User: The chemical problem here is a target surface that is mostly greasy, built from leucines and valines on helices and a loop, yet edged with arginines and broken by stretches of exposed backbone. A binder has to bury oil against oil without leaving charges or polar groups stranded. The target is a nuclear transport factor 2 family protein from Rhodospirillales, and the binder is a small helical protein of 84 residues.
Target sequence: MNTEDRLAAARRYAAYFEALSPETLPDLDRYVTKEVHFRDPFNDFIGRPLMERAFRHMFDLLDDVRFEVHDLACSDRAAYLRWSMIYRRKQGSEQCIEGMSEILLADDGRVQMHIDHWDAAGQLYERLPVLGGLLRLVRRRLQVD
Starting binder sequence: GLSRREIRRAVRRMEELLHELVKAGLPDDEAVNDPDVRRVLEEFVEVAAEVVSEDEMDRFLRDAERDHPEAARVLRRMYEEVRQ
How far can the answers be trusted?

Reply: Each verdict, like each structure, is a prediction model's reading of the interface; nothing here is measured at the bench. The starting binder lays helix 1 along target residues from Phe42 to Leu142, while helices 3, 4 and 5 cover Val130, Leu131, Leu134 and Val138. Every variant is compared with the working design, meaning the best one so far.

User: Start with p.Val51Ile. Val51, in binder helix 3, packs on target Val138, and its backbone hydrogen-bonds to target Arg141. Does the swap hurt or help binding?

Reply: Neither, by prediction. Ile51 keeps both contacts, probably because it is just a slightly larger side chain of the same greasy kind. The working design keeps Val51.

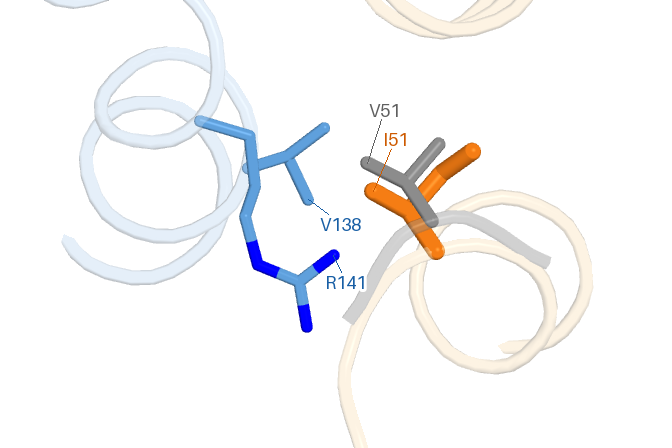
Close-up of p.Val51Ile, with the old side chain in gray, the new one in orange and target residues Val138 and Arg141 in blue. Only one of the repeated predictions is pictured each time, with dashes for its possible hydrogen bonds; some don't hold up in repeat predictions, and the text doesn't count them.

User: Next is p.Ala71Leu. Ala71 sits in binder helix 5 and only grazes target Val130. How would you categorise the swap: affinity-enhancing, affinity-reducing or affinity-neutral?

Reply: Affinity-enhancing, in the model's view, and plainly so. Leu71 now packs against Val130. The likely reason is size: alanine is too short to cover much of that valine, and leucine adds greasy surface. Leu71 is carried forward.

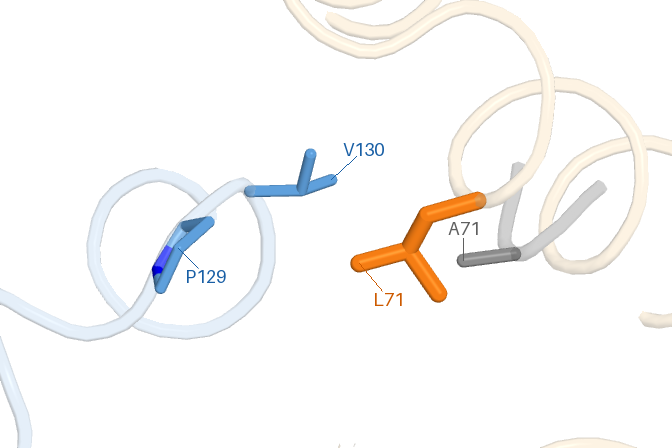
Close-up of p.Ala71Leu beside target residues Pro129 and Val130.

User: Now p.Phe44Tyr. Phe44, in binder helix 3, packs on target Leu131 and Leu134. Is adding a hydroxyl there a neutral change as far as binding goes?

Reply: Yes, it is predicted to be neutral. Tyr44 still packs on both leucines and gains side-chain hydrogen bonds to the backbone of target Leu131 and Leu135. Elsewhere, though, binder Leu18 loses target Leu128 and binder Leu75 loses Val130, which may offset the gain. Phe44 stays.

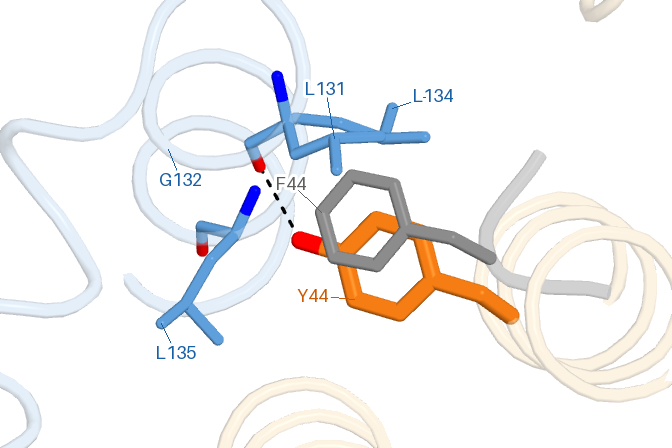
Close-up of p.Phe44Tyr among target residues Leu131, Gly132, Leu134 and Leu135.

User: Then three swaps in helix 1 together, p.Arg4Val + p.Val11Ile + p.Leu18His. Arg4 hydrogen-bonds to the backbone of target Leu142 and packs on it, Val11 packs on Val138 and Arg139, and Leu18 packs on Tyr125, Leu128, Leu131 and Leu135. How does this change binding?

Reply: It erodes predicted binding, by a large margin. The model no longer settles on a trustworthy placement for the binder, so there are no new contacts to read. Putting a polar histidine among leucines and removing Arg4's hydrogen bond are both plausible causes, but the trio can't be separated. The working design is unchanged.

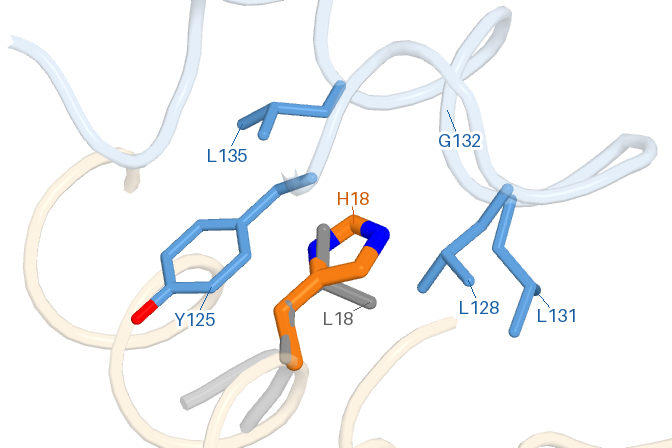
Close-up of p.Leu18His, one of the three swaps, near target residues Tyr125, Leu128, Leu131, Gly132 and Leu135.

User: What about a gentler swap at that same helix 1 position, p.Leu18Ile? The leucine touches target Tyr125, Leu128, Leu131 and Leu135. Does isoleucine hurt or help?

Reply: Neither; modelled binding comes out about level. Ile18 keeps Tyr125, Leu131 and Leu135 but gives up Leu128, and binder Leu75 loses Leu131. Staying greasy and of equal size probably makes the swap tolerable. Leu18 remains.

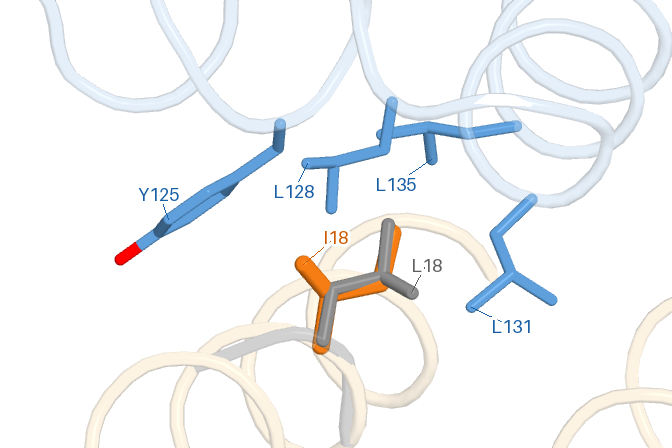
Close-up of p.Leu18Ile facing target residues Tyr125, Leu128, Leu131 and Leu135.

User: One turn earlier in helix 1 is Glu15, which lies against target Ala121, Tyr125 and Leu135. Which category does p.Glu15Trp fall into?

Reply: Affinity-reducing, and strongly, according to the prediction. With Trp15 the model finds no placement it is sure of. As this is a single swap, the loss belongs to it. A plausible reason is bulk, since tryptophan is far larger than glutamate and also drops the negative charge. Glu15 is kept.

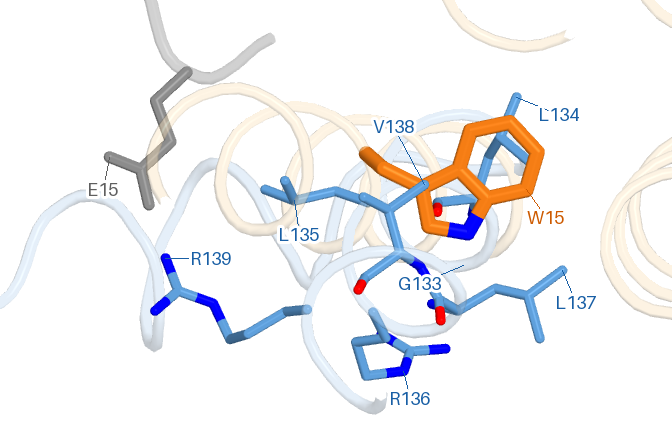
Close-up of p.Glu15Trp, with the variant laid onto the earlier design's pose, near target residues Gly133, Leu134, Leu135, Arg136, Leu137, Val138 and Arg139.

User: Back to position 18 with p.Leu18Tyr. The leucine's partners are still target Tyr125, Leu128, Leu131 and Leu135. Is an aromatic ring with a hydroxyl a neutral replacement?

Reply: No, it is predicted to be detrimental, and heavily. Oddly, Tyr18 makes more contacts: it keeps all four partners, adds Leu124 and Gly132, and hydrogen-bonds to the backbone of Leu124, Tyr125 and Leu128. Nearby, binder Glu15 and Val22 both let go of Tyr125. Tyrosine's extra bulk may disturb these neighbours, but the contacts alone don't account for so large a drop. Leu18 stays.

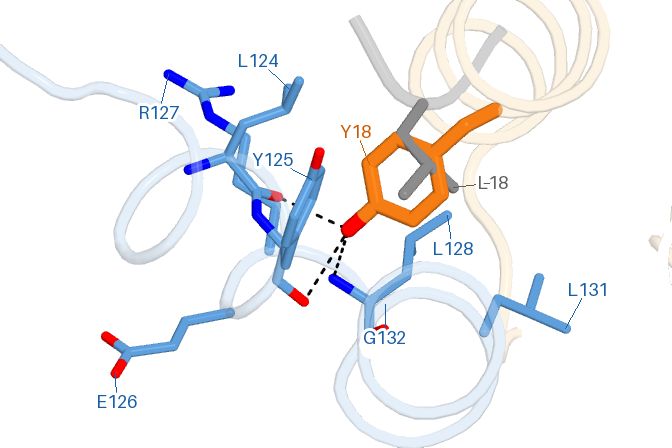
Close-up of p.Leu18Tyr among target residues Leu124, Tyr125, Glu126, Arg127, Leu128, Leu131 and Gly132.

User: Consider p.Leu18Pro + p.Leu26Lys + p.Pro27Gln. Leu18 has the same four partners, Leu26 in the loop after helix 1 packs on target Arg89, and Pro27 makes only faint contact with Leu131. How does the set change binding, briefly?

Reply: It erodes binding badly in the prediction, and the model can't place the binder with confidence. Proline tends to break helices, and position 18 is inside one, so that swap is a reasonable suspect. Lysine near an arginine is another, and no variant here splits them. None of the three is carried forward.

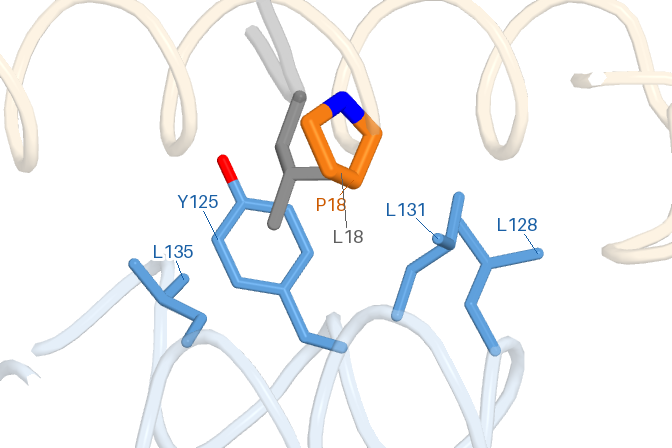
Close-up of p.Leu18Pro, one of the three swaps, near target residues Tyr125, Leu128, Leu131 and Leu135.

User: Helix 5 again, with p.Leu71Phe. Leu71 packs on target Val130. Would a bigger, aromatic side chain hurt or help?

Reply: Neither, as far as the model can tell. Phe71 holds Val130 and reaches Leu131 as well, but binder Leu75 loses its own contact with Val130. The extra size seems to move contact around more than add to it. Leu71 stays.

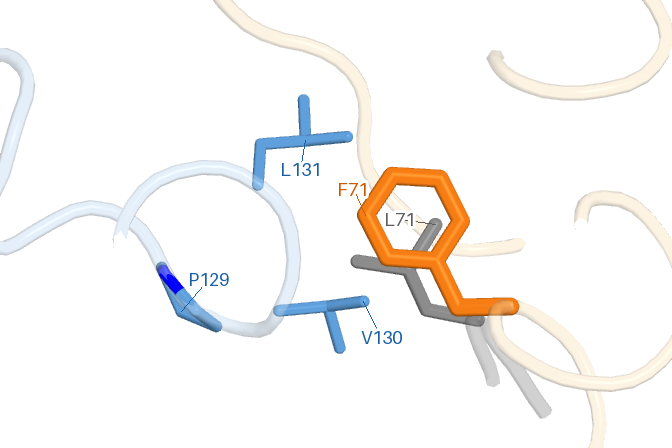
Close-up of p.Leu71Phe against target residues Pro129, Val130 and Leu131.

User: Now p.Leu26Trp + p.Leu41Asn + p.Phe44Arg. Leu26 packs on target Arg89, Leu41 in helix 3 on Leu131, and Phe44 on Leu131 and Leu134. What category?

Reply: Affinity-reducing by prediction, and by a wide margin. Once more no dependable pose emerges. Two of the swaps put a polar or charged group where a greasy one faced target leucines, which probably costs burial, though the share owed to each stays unknown. The working design is untouched.

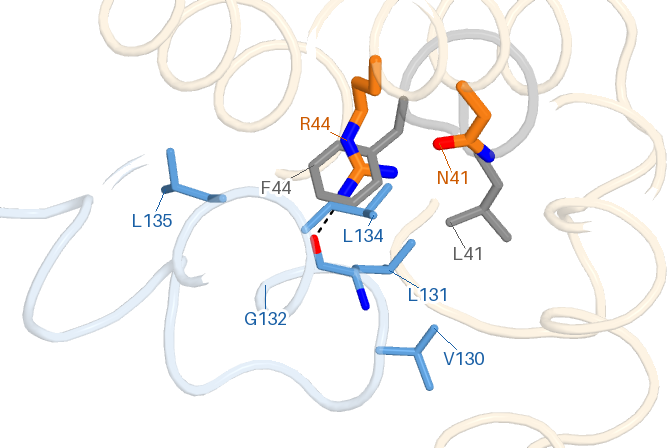
Close-up of p.Phe44Arg and p.Leu41Asn near target residues Val130, Leu131, Gly132, Leu134 and Leu135.

User: On to p.His19Arg in helix 1. His19 packs on target Phe42 and Tyr125 and hydrogen-bonds to Tyr125. Is arginine a neutral change?

Reply: No, it is predicted to be beneficial, by a clear step. Arg19 still packs on both aromatics, but it trades the Tyr125 hydrogen bond for ones to the backbone of target Pro41 and Phe42. Arginine is longer and offers several hydrogen-bonding groups, which likely lets it serve that loop while lying on the rings. Arg19 joins the working design.

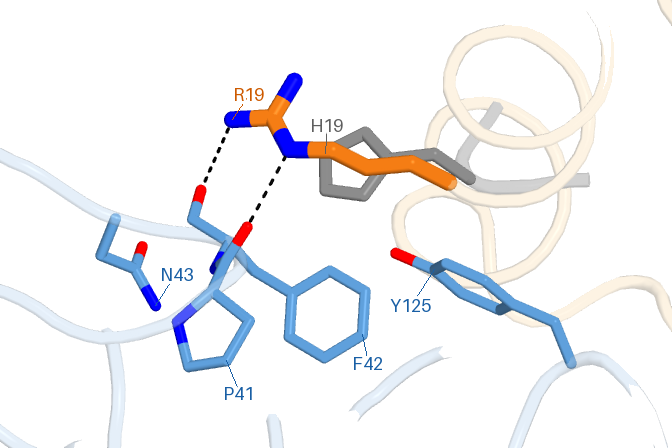
Close-up of p.His19Arg beside target residues Pro41, Phe42, Asn43 and Tyr125.

User: Next, p.Phe44Tyr returns with company, as p.Phe44Tyr + p.Ala64Gly + p.Asp67Glu. Phe44 packs on target Leu131 and Leu134, Ala64 in helix 4 packs on Val130, and Asp67, also in helix 4, has no steady partner. What happens to binding?

Reply: The set boosts predicted binding, again plainly. Tyr44 hydrogen-bonds to the backbone of Leu131 and Leu135 while keeping its packing, Gly64 is left with little hold on Val130, and Glu67 now packs there. Glutamate's extra length over aspartate may explain that last contact. The tyrosine alone came out level in an earlier background, so the gain can't be pinned on any one swap. All three are carried forward.

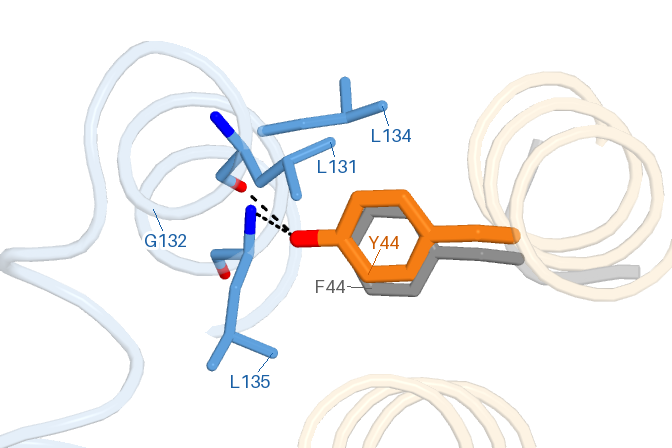
Close-up of p.Phe44Tyr, one of the three swaps, among target residues Leu131, Gly132, Leu134 and Leu135.

User: If Glu67 rests on target Val130, a greasy residue might seem a better match. Does p.Glu67Leu hurt or help?

Reply: It hurts, in the model's estimate, clearly though not drastically. Leu67 has no steady contact with the target, and binder Leu18 loses Leu128, while binder Leu71 picks up Leu131. The lost contact at Val130 fits the decline, but why leucine fails to hold it isn't evident from the contacts. Glu67 is retained.

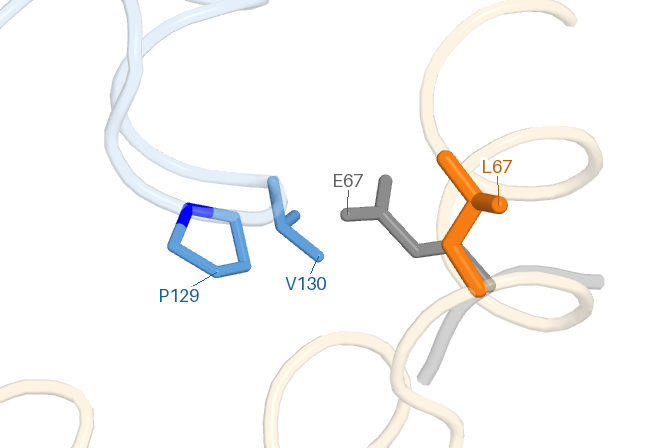
Close-up of p.Glu67Leu near target residues Pro129 and Val130.

User: Then p.Leu18Lys + p.Val45Trp + p.Glu56Gln. Leu18 packs on target Tyr125, Leu128, Leu131 and Leu135, Val45 in helix 3 has no steady contact, and Glu56 in helix 4 forms a salt bridge with target Arg141. Which category?

Reply: Strongly affinity-reducing, by prediction, with no reliable pose. Lysine would place a charge among greasy residues, and glutamine is uncharged, so it can't keep the salt bridge. Either could matter, as could the tryptophan; the result doesn't divide the blame. The working design stands.

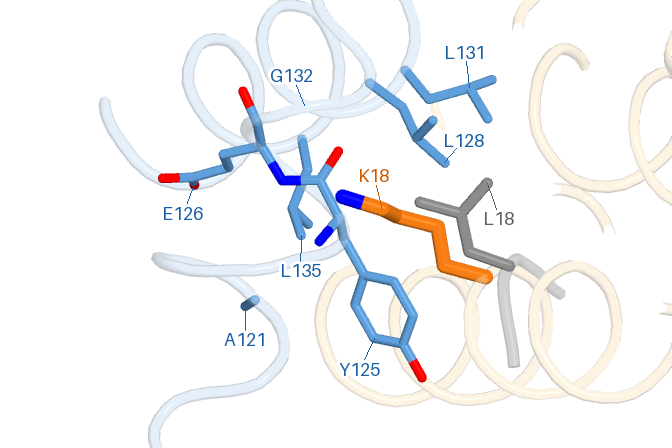
Close-up of p.Leu18Lys, one of the three swaps, near target residues Ala121, Tyr125, Glu126, Leu128, Leu131, Gly132 and Leu135.

User: Consider p.Arg4Met + p.Lys23Tyr + p.Leu26Ala. Arg4 packs on target Leu142 and hydrogen-bonds to its backbone, Lys23 near the end of helix 1 packs on Phe42, and Leu26 now packs on Leu128. Is the set neutral?

Reply: No, the model calls it detrimental, and severely. Met4 still packs on Leu142 but loses the hydrogen bond, Tyr23 keeps Phe42, and Ala26 hardly meets Leu128. Arg19 also gives up its hydrogen bond to Pro41. Alanine's small size probably explains the weaker contact at Leu128, but the overall loss belongs to the set. None is carried forward.

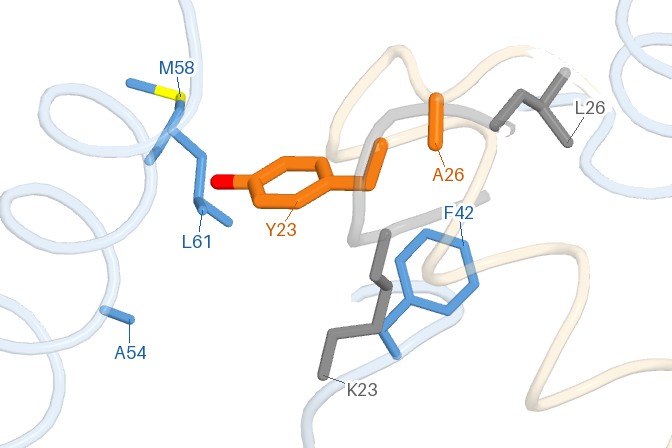
Close-up of p.Lys23Tyr and p.Leu26Ala, with the old binder laid onto the new pose, near target residues Phe42, Ala54, Met58 and Leu61.

User: What does p.His68Asn do, in brief? His68 is in the loop after helix 4 and has only a slight touch on target Val130.

Reply: It leaves predicted binding as it is. Asn68 has the same slight touch, and binder Leu71 gains Leu131. A residue that contributes so little contact probably has little to lose. His68 stays.

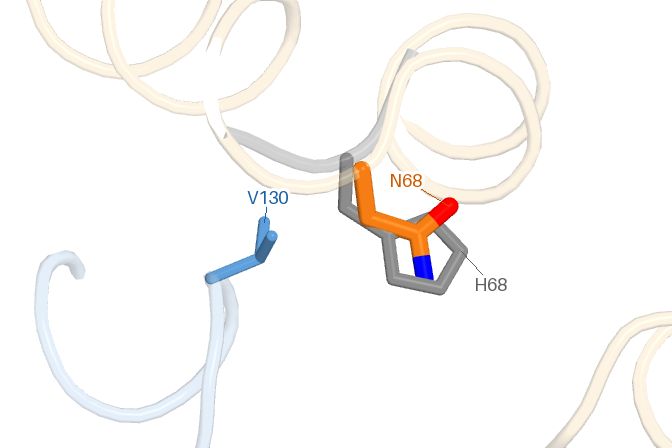
Close-up of p.His68Asn near target residue Val130.

User: Last, p.Glu15Asp. Glu15 packs on target Ala121, Tyr125 and Leu135 and forms a salt bridge with Arg139. Does keeping the charge on a shorter side chain hurt or help?

Reply: It hurts, by a plain step in the prediction. Asp15 keeps the salt bridge and Tyr125 but loses Ala121 and Leu135. Aspartate is one carbon shorter, which likely costs that packing. Glu15 is kept.

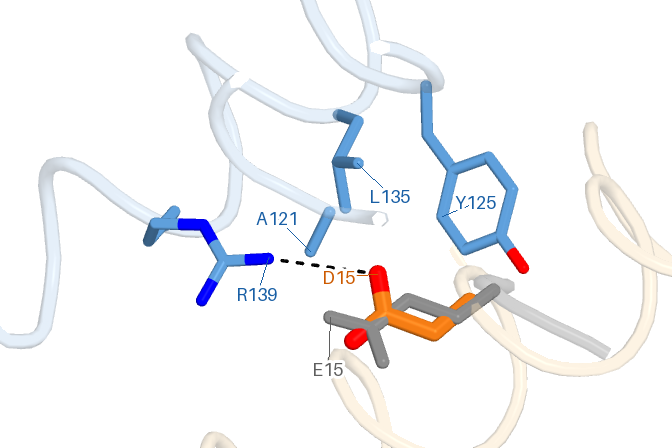
Close-up of p.Glu15Asp among target residues Ala121, Tyr125, Leu135 and Arg139.

User: So which design stands at the end, and what does this target want from a binder?

Reply: The best design overall is the working design after the Tyr44, Gly64 and Glu67 set, which also carries Leu71 and Arg19. It is predicted to bind far better than the starting binder.
Final binder sequence: GLSRREIRRAVRRMEELLRELVKAGLPDDEAVNDPDVRRVLEEYVEVAAEVVSEDEMDRFLRDGEREHPELARVLRRMYEEVRQ

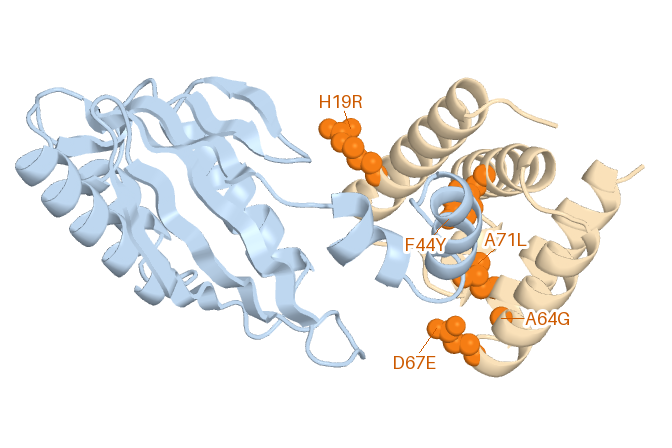
The whole final complex, with the target in pale blue, the binder in pale orange and the side chains that differ from the start as orange spheres.

The predictions favor a greasy, mid-sized residue at position 18, facing target Tyr125, Leu128, Leu131 and Leu135. Leucine and isoleucine serve equally; tyrosine alone is costly, and histidine, proline and lysine appear only in sets that fail. Position 15 wants glutamate, long enough to pack and charged to pair with Arg139; aspartate is worse and tryptophan much worse. Position 19 favors arginine, which lies on Phe42 and Tyr125 and hydrogen-bonds to the loop backbone.

Around Val130, position 71 wants leucine or phenylalanine rather than alanine, and position 67 favors glutamate over leucine. Position 44 wants an aromatic ring on Leu131 and Leu134; tyrosine is at least tolerated, and its benefit is unproven on its own. Valine or isoleucine suits position 51, against Val138.

More tentatively, Arg4, Leu26, Leu41 and Glu56 look worth keeping, since changes there occur only in sets with large predicted losses. The things to avoid are polar or charged groups aimed at the leucines, oversized residues at positions 15 and 18, and the assumption that more contacts must mean tighter binding.